Designing a minibinder for a Bacteroidales peptidyl-arginine deiminase

How does a small helical protein hold a surface where tyrosine rings sit among charged side chains? Rings favor being covered, while charges give up water reluctantly unless offered a partner. That was the problem at this site on a Bacteroidales peptidyl-arginine deiminase.

The target sequence: MITDDQTNKVYFSEYLRAYKCWKSIKEALLEHEINFEMLPGTKDIWVRDFMPIQKDVKSFIGYEYNPDYHKEEQQYITPDVHNCFEFTHNNLMIMDVIVDGGNVIKCNDKVIMTDKVFVENKEKNREFLKTILEESFGCEVVFIPWDKAEKCGHSDGMVRYVEPGHIVINNYADIDEQLREELLKVLRLHFSKISELQYGKYAQMNSWVHINFLRVGNFLLVPQIGIASDTVAIEQLKEIYRDCEVVPCEAKGIVAKGGAFNCVSWNIKE

The starting binder, 72 residues long: MDEKMSLEEIMEYLAQMIRQMKAAGISNQDVVEAVMDEWNRLMAARSGDDDDDDDDEADEFMALLHKYLHDQ

This is the structural model for those sequences.
């Protein structure tokens, strides 16, 4: 799998240009010389959730994007990724599985997903679904408990890849010790180093957002929403991602819509 | 001329622009690009530097685009 540190280009929906935070995102990307382009043919800004997963430089894994939280908003579902990006016939393979791309965290030789994927595909046998995912990705899939406080069930609000054997989880030590223990019970079987965000007295309801950063190579664009954890998150991510440029960027408008910088971006290696 | 347009005036103007470009046979992709440029120009001129936290205007503009470009 192509991990975020191997990527060198990022794509956004053309509709993201309608939102005030786009100016700040664009300025940060230009200042740090990050290559970006806009995707045509999208119907919504959440391109992470419907654009294919990059397996290697020339190979992408597609899926069925049919989120249960958009069942009455079909006009916002992008129907065909070929309208957005040129794939050769040999470079895109489609899994017969309902997935949200934000539920796929590529971790070198493993992929992390929440177990929401079993709920979204309840008509498939659990072992059969696991087999489809692992064969399609070409690696082991580690299933973690879904954070039931959030209806989308996306892992990109819970855990991120740092480097081989090293991941970071959200501030569950501040807000949900039971979920934290369940996550660590699974993740310690698969990763030798697990960093944890922890904001203590600065933790607020929307502090989850800082882990939903965009990473392209050694560049991190970290959501800032005018809350007390904004600065603390930057300091902790600099310690965890030691050789990266960790850049704060205003994100209020899109966070009000339920996502942040990972959710609105599709980064690849070209 | 130099007065800032109301949001309602902007939406009516952009709706007319979309209809005219489509009648001229311009592709949906080119319509979105041109109308998005115009939206950003008009909203920049309108911005009062006050409360802009939730981008409700952007949601209304998205609904306009869907109505005229993705209706069906």

All structures were computer models, and all binding effects were predicted from them rather than measured. The binder faced the target with its second and third helices, and each mutant was built on the best design so far, the template.

Mutant D59E/F61W/L65H had far lower predicted affinity than the template. On the binder's third helix, D59 had bonded to target Y19 and K257, while F61 and L65 covered target A18 and Y15. No reliable binding arrangement emerged, so the cause stayed unresolved.

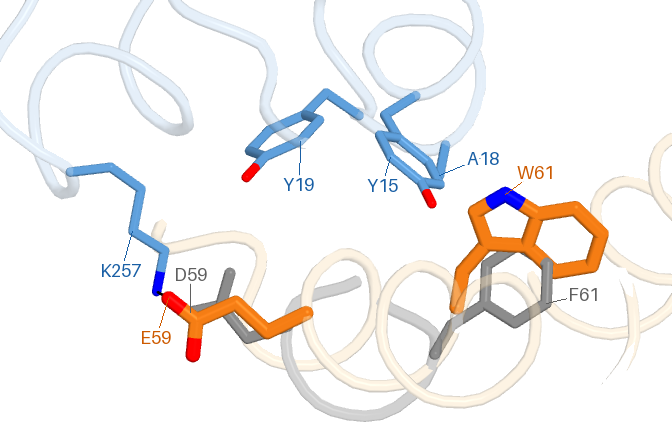
D59E/F61W near target Y15, A18, Y19 and K257, with old side chains gray, new ones orange and target residues blue. In every panel, a dashed line is a polar contact in that particular model; a bond that most other predictions lack is treated as absent in the text.

With D37S/E57K, binding was likely to be poorer. Serine on the second helix gave up a salt bridge to target R17, although binder E33 picked one up, and binder D55 left target K20. Position 57 made no lasting contact either way. Losing negative charge may have hurt against this basic patch.

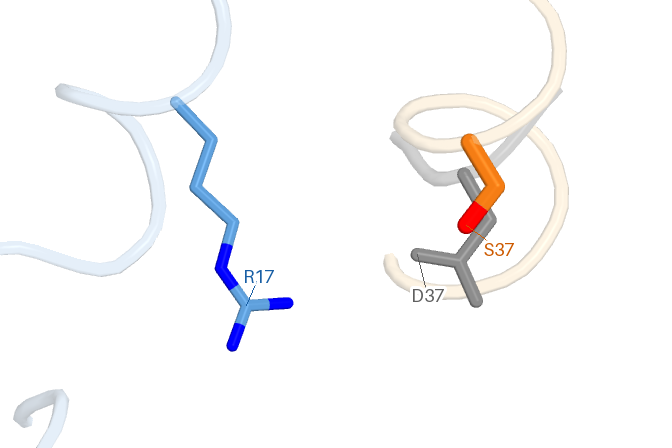
D37S beside target R17.

One would expect M62K/H66N to bind more tightly than the template. On the third helix, methionine had lain against target Y15 and Y19. Lysine kept Y15, reached target Y76 and formed a salt bridge with target D44, plausibly because its long hydrocarbon stem could cover rings while delivering a charge. Asparagine gave up histidine's contacts with target Q75 and Y76, but kept the hydrogen bond to the target's K43 backbone and added one to Y15. Both replacements were carried forward, their separate contributions unknown.

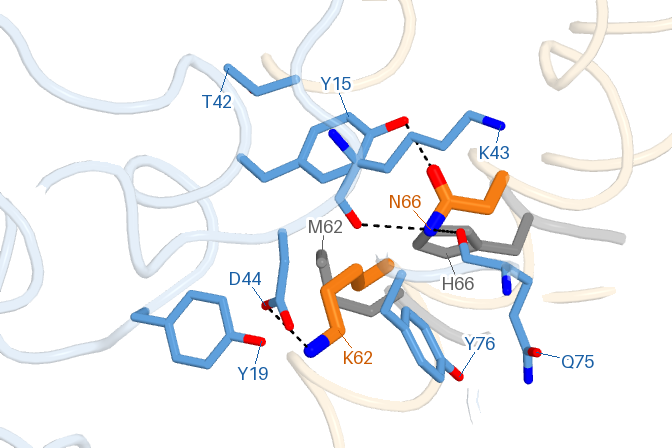
M62K/H66N among target Y15, Y19, K43, D44, Q75 and Y76.

Mutant V32I/D54A/H70Y had higher predicted affinity than that template. Near the binder's end, histidine had only grazed target K43, whereas tyrosine rested against both G41 and K43. Isoleucine kept valine's contact with target E14, position 54 lost a backbone hydrogen bond to target K257, and binder Q29 left target P40. The larger ring was a plausible but unproven source of the gain. All three replacements joined the template.

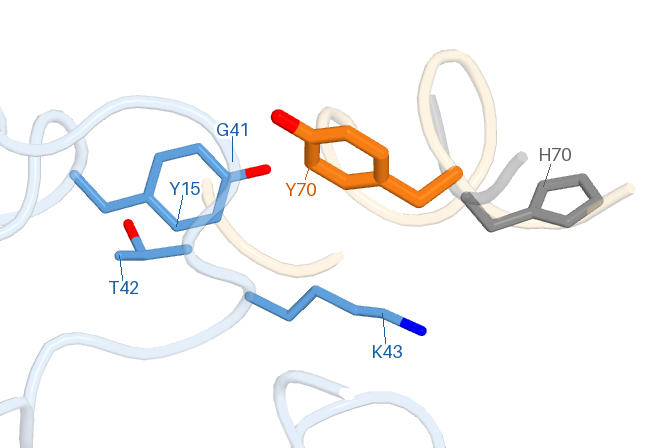
H70Y near target Y15, G41, T42 and K43.

With F61Y/L65I, binding was likely to be far poorer. Tyrosine still covered target A18, and both new residues touched target Y15, so the contacts did not explain the drop. Burying a hydroxyl or moving a branch point may have been costly.

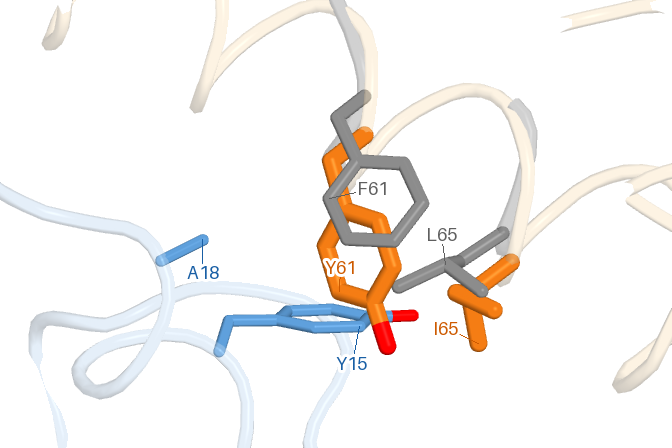
F61Y/L65I beside target Y15 and A18.

One would expect M36I/D51A/L65I to bind more weakly. On the second helix, methionine had spanned target Y15, R17 and A18; the shorter isoleucine met E14 and R17 instead. Alanine removed a salt bridge to target K20, while position 65 stayed on Y15. Methionine's flexible reach may have mattered, though L65I was again a suspect.

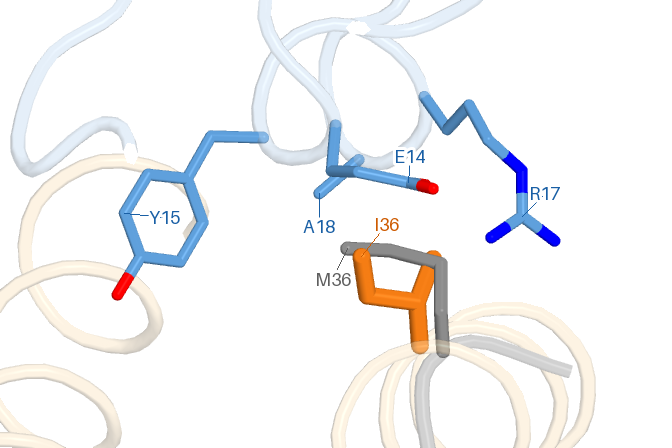
M36I near target E14, Y15, R17 and A18.

Mutant D50G/D51A had predicted affinity similar to the template's and was not kept. The salt bridge from position 51 to target K20 vanished, while glycine in the preceding loop made a backbone hydrogen bond to that lysine. Apparently the bridge was dispensable, or the new bond compensated.

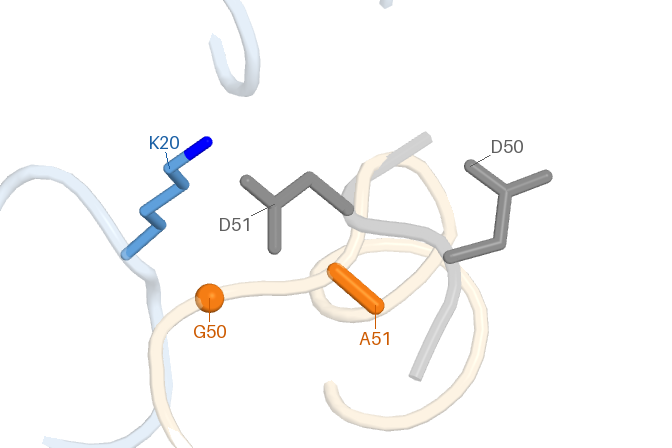
D50G/D51A beside target K20.

With W39I/D51Y/K62N, binding was likely to be much poorer. Isoleucine lost tryptophan's contact with target A18, and tyrosine traded the salt bridge to target K20 for packing and a backbone hydrogen bond. Asparagine bonded to the target's Y15 backbone but no longer reached D44 or Y76. Binder N40 and F61 also lost contacts, suggesting a wider loosening.

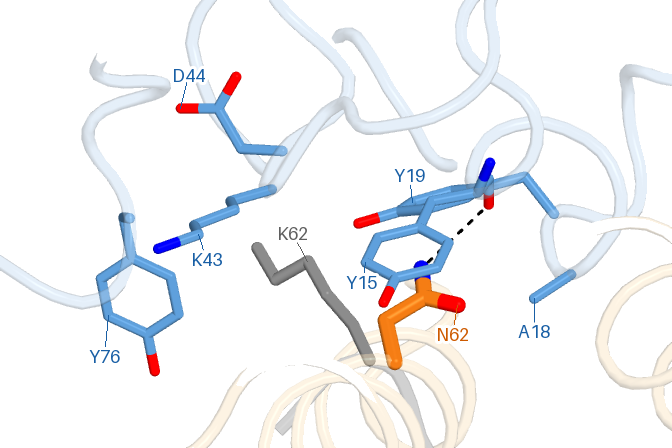
K62N among target Y15, A18, Y19, K43, D44 and Y76.

One would expect N40R/K62A/L65M to bind far more weakly. Arginine lost asparagine's hydrogen bond to the target's R17 backbone and brought like charges together, and binder D37 lost its bridge to R17. Positions 62 and 65 still touched target Y15, but alanine fell short of target D44 and Y76. This again suggested, without isolating it, a role for lysine's length and charge.

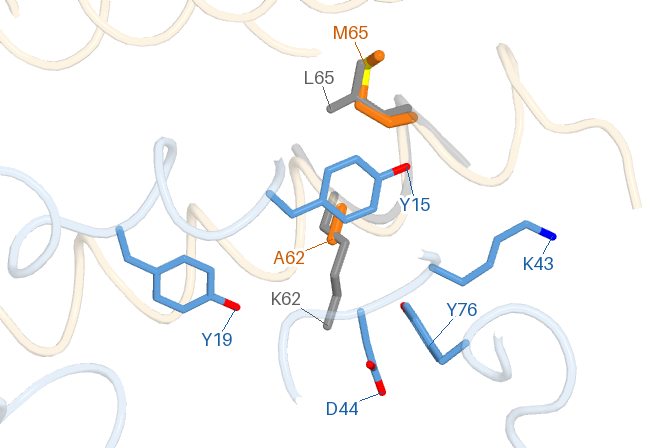
K62A/L65M near target Y15, Y19, K43, D44 and Y76.

Mutant E33L/A58Y/A63L had far lower predicted affinity and could not be placed reliably on the target. Binder E33 had paired with target R17, A58 had nestled against target A18 and Y19, and A63 had brushed target Y76. Perhaps a ring could not fit where the methyl of A58 had sat.

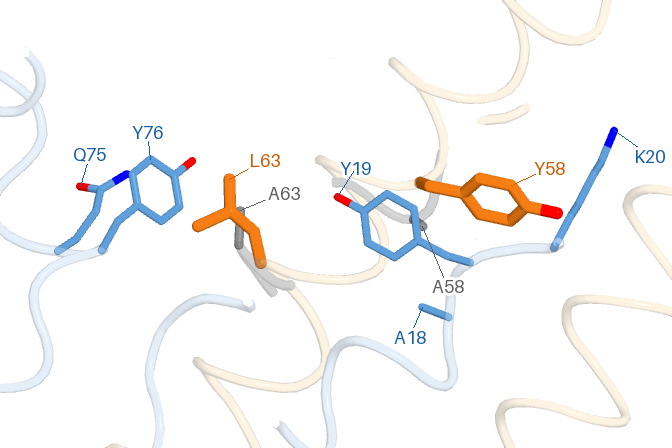
A58Y/A63L near target A18, Y19, K20, Q75 and Y76.

With M36W/D51Y/N66M, binding was likely to be far poorer, and the modelled complex was too uncertain to read. Tryptophan may have crowded methionine's place against target Y15, R17 and A18. Tyrosine lacked the charge for target K20, and methionine at 66 lacked the amide suited to bonding with target Y15 and K43.

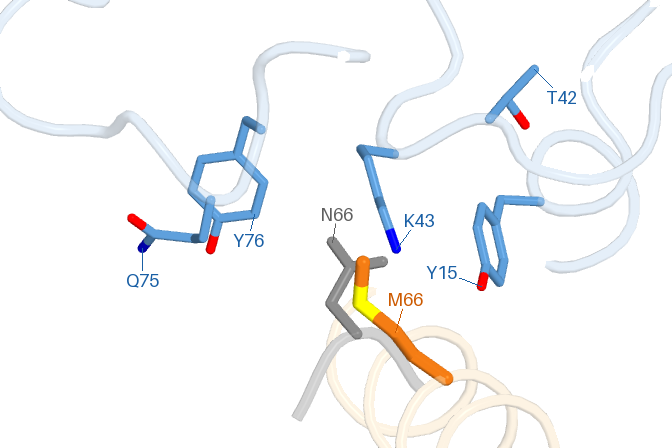
N66M among target Y15, T42, K43, Q75 and Y76.

One would expect D59L/L65W/N66E to bind much more weakly. With no dependable structure, the reasons were inferred. Leucine could not reproduce aspartate's polar bonds to target Y19 and K257, tryptophan added bulk beside target Y15, and glutamate's side chain could not donate a hydrogen bond to the target's K43 backbone.

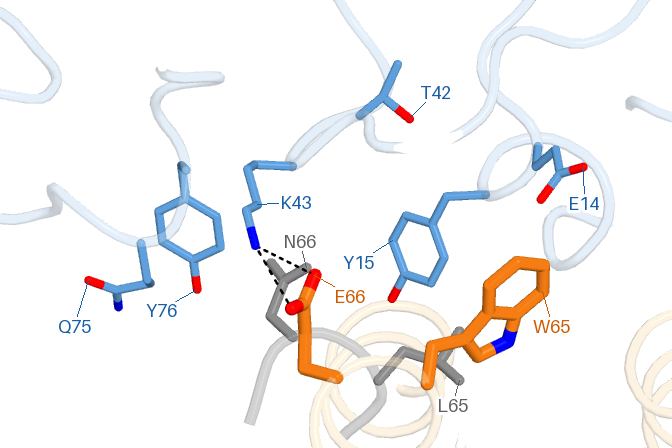
L65W/N66E near target E14, Y15, K43, Q75 and Y76.

Mutant D37E/A58D/K62R had far lower predicted affinity, and its placement was uncertain. Two replacements preserved charge but altered the reach toward target R17 and D44. The other put a carboxylate where alanine had met target A18 and Y19, possibly burying an unpaired charge.

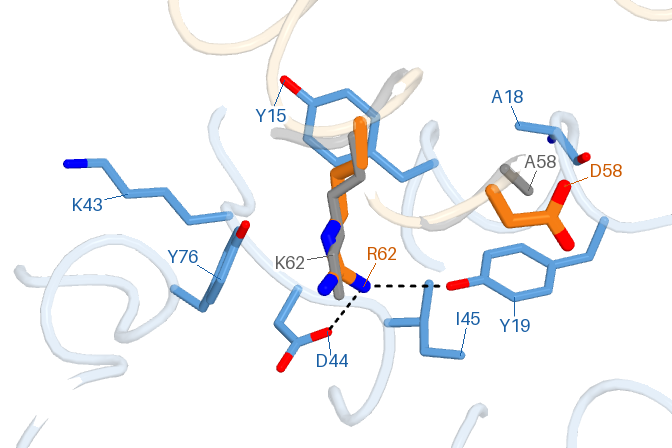
A58D/K62R among target Y15, A18, Y19, D44 and Y76.

With E33V/E60A, binding was likely to be comparable, and the template stayed. Valine surrendered a salt bridge to target R17 and only skimmed it and E14, while position 60 had no steady partner before or after. Binder D37 may have been enough to satisfy that arginine.

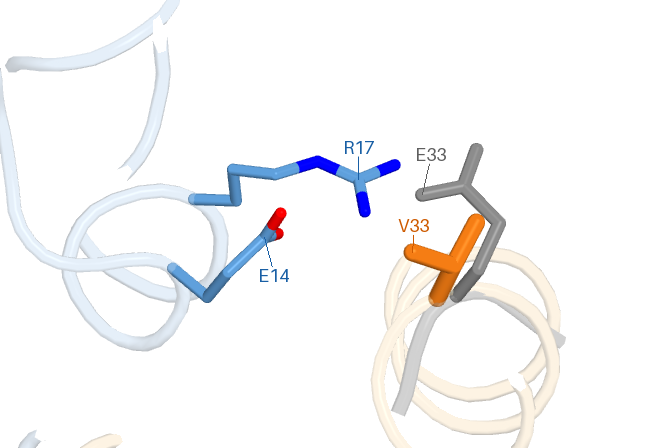
E33V beside target E14 and R17.

One would expect D51S/F61L/N66Q to bind far more weakly. Serine lost the bridge to target K20, and leucine scarcely reached target A18, which phenylalanine had covered. Glutamine kept the hydrogen bond to target Y15 but lost the one to the K43 backbone, perhaps because its extra carbon misplaced the amide. Binder N40 also lost its bond to target R17.

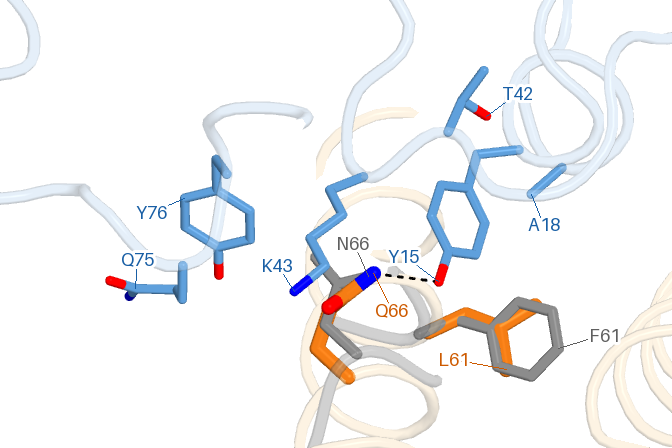
F61L/N66Q near target Y15, A18, K43 and Y76.

The best design overall carried V32I/D54A/M62K/H66N/H70Y and was predicted to bind far better than the start, with a confidently modelled interface.

Its sequence: MDEKMSLEEIMEYLAQMIRQMKAAGISNQDVIEAVMDEWNRLMAARSGDDDDDADDEADEFKALLNKYLYDQ

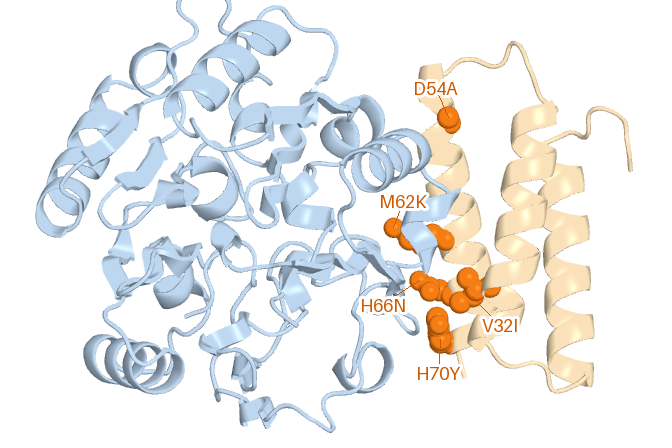
The final complex, with the target pale blue, the binder pale orange and side chains that differ from the start as orange spheres.

So what did this target want? The predictions favored a close-fitting nonpolar center, with binder M36, W39, A58, F61 and L65 over target Y15, A18 and Y19. Beside it, they favored a long positive side chain at 62 for target D44, a short amide at 66 for target Y15 and the K43 backbone, and tyrosine at 70 against target G41 and K43. Binder D37 and N40 held target R17, and D59 held target Y19 and K257, whereas the acids at 33 and 51 seemed negotiable. Because replacements came in groups, the warnings remained inferences: avoid bulk or charge at 58, reshaping 36, 61 or 65, shortening the lysine at 62, and lengthening the asparagine at 66.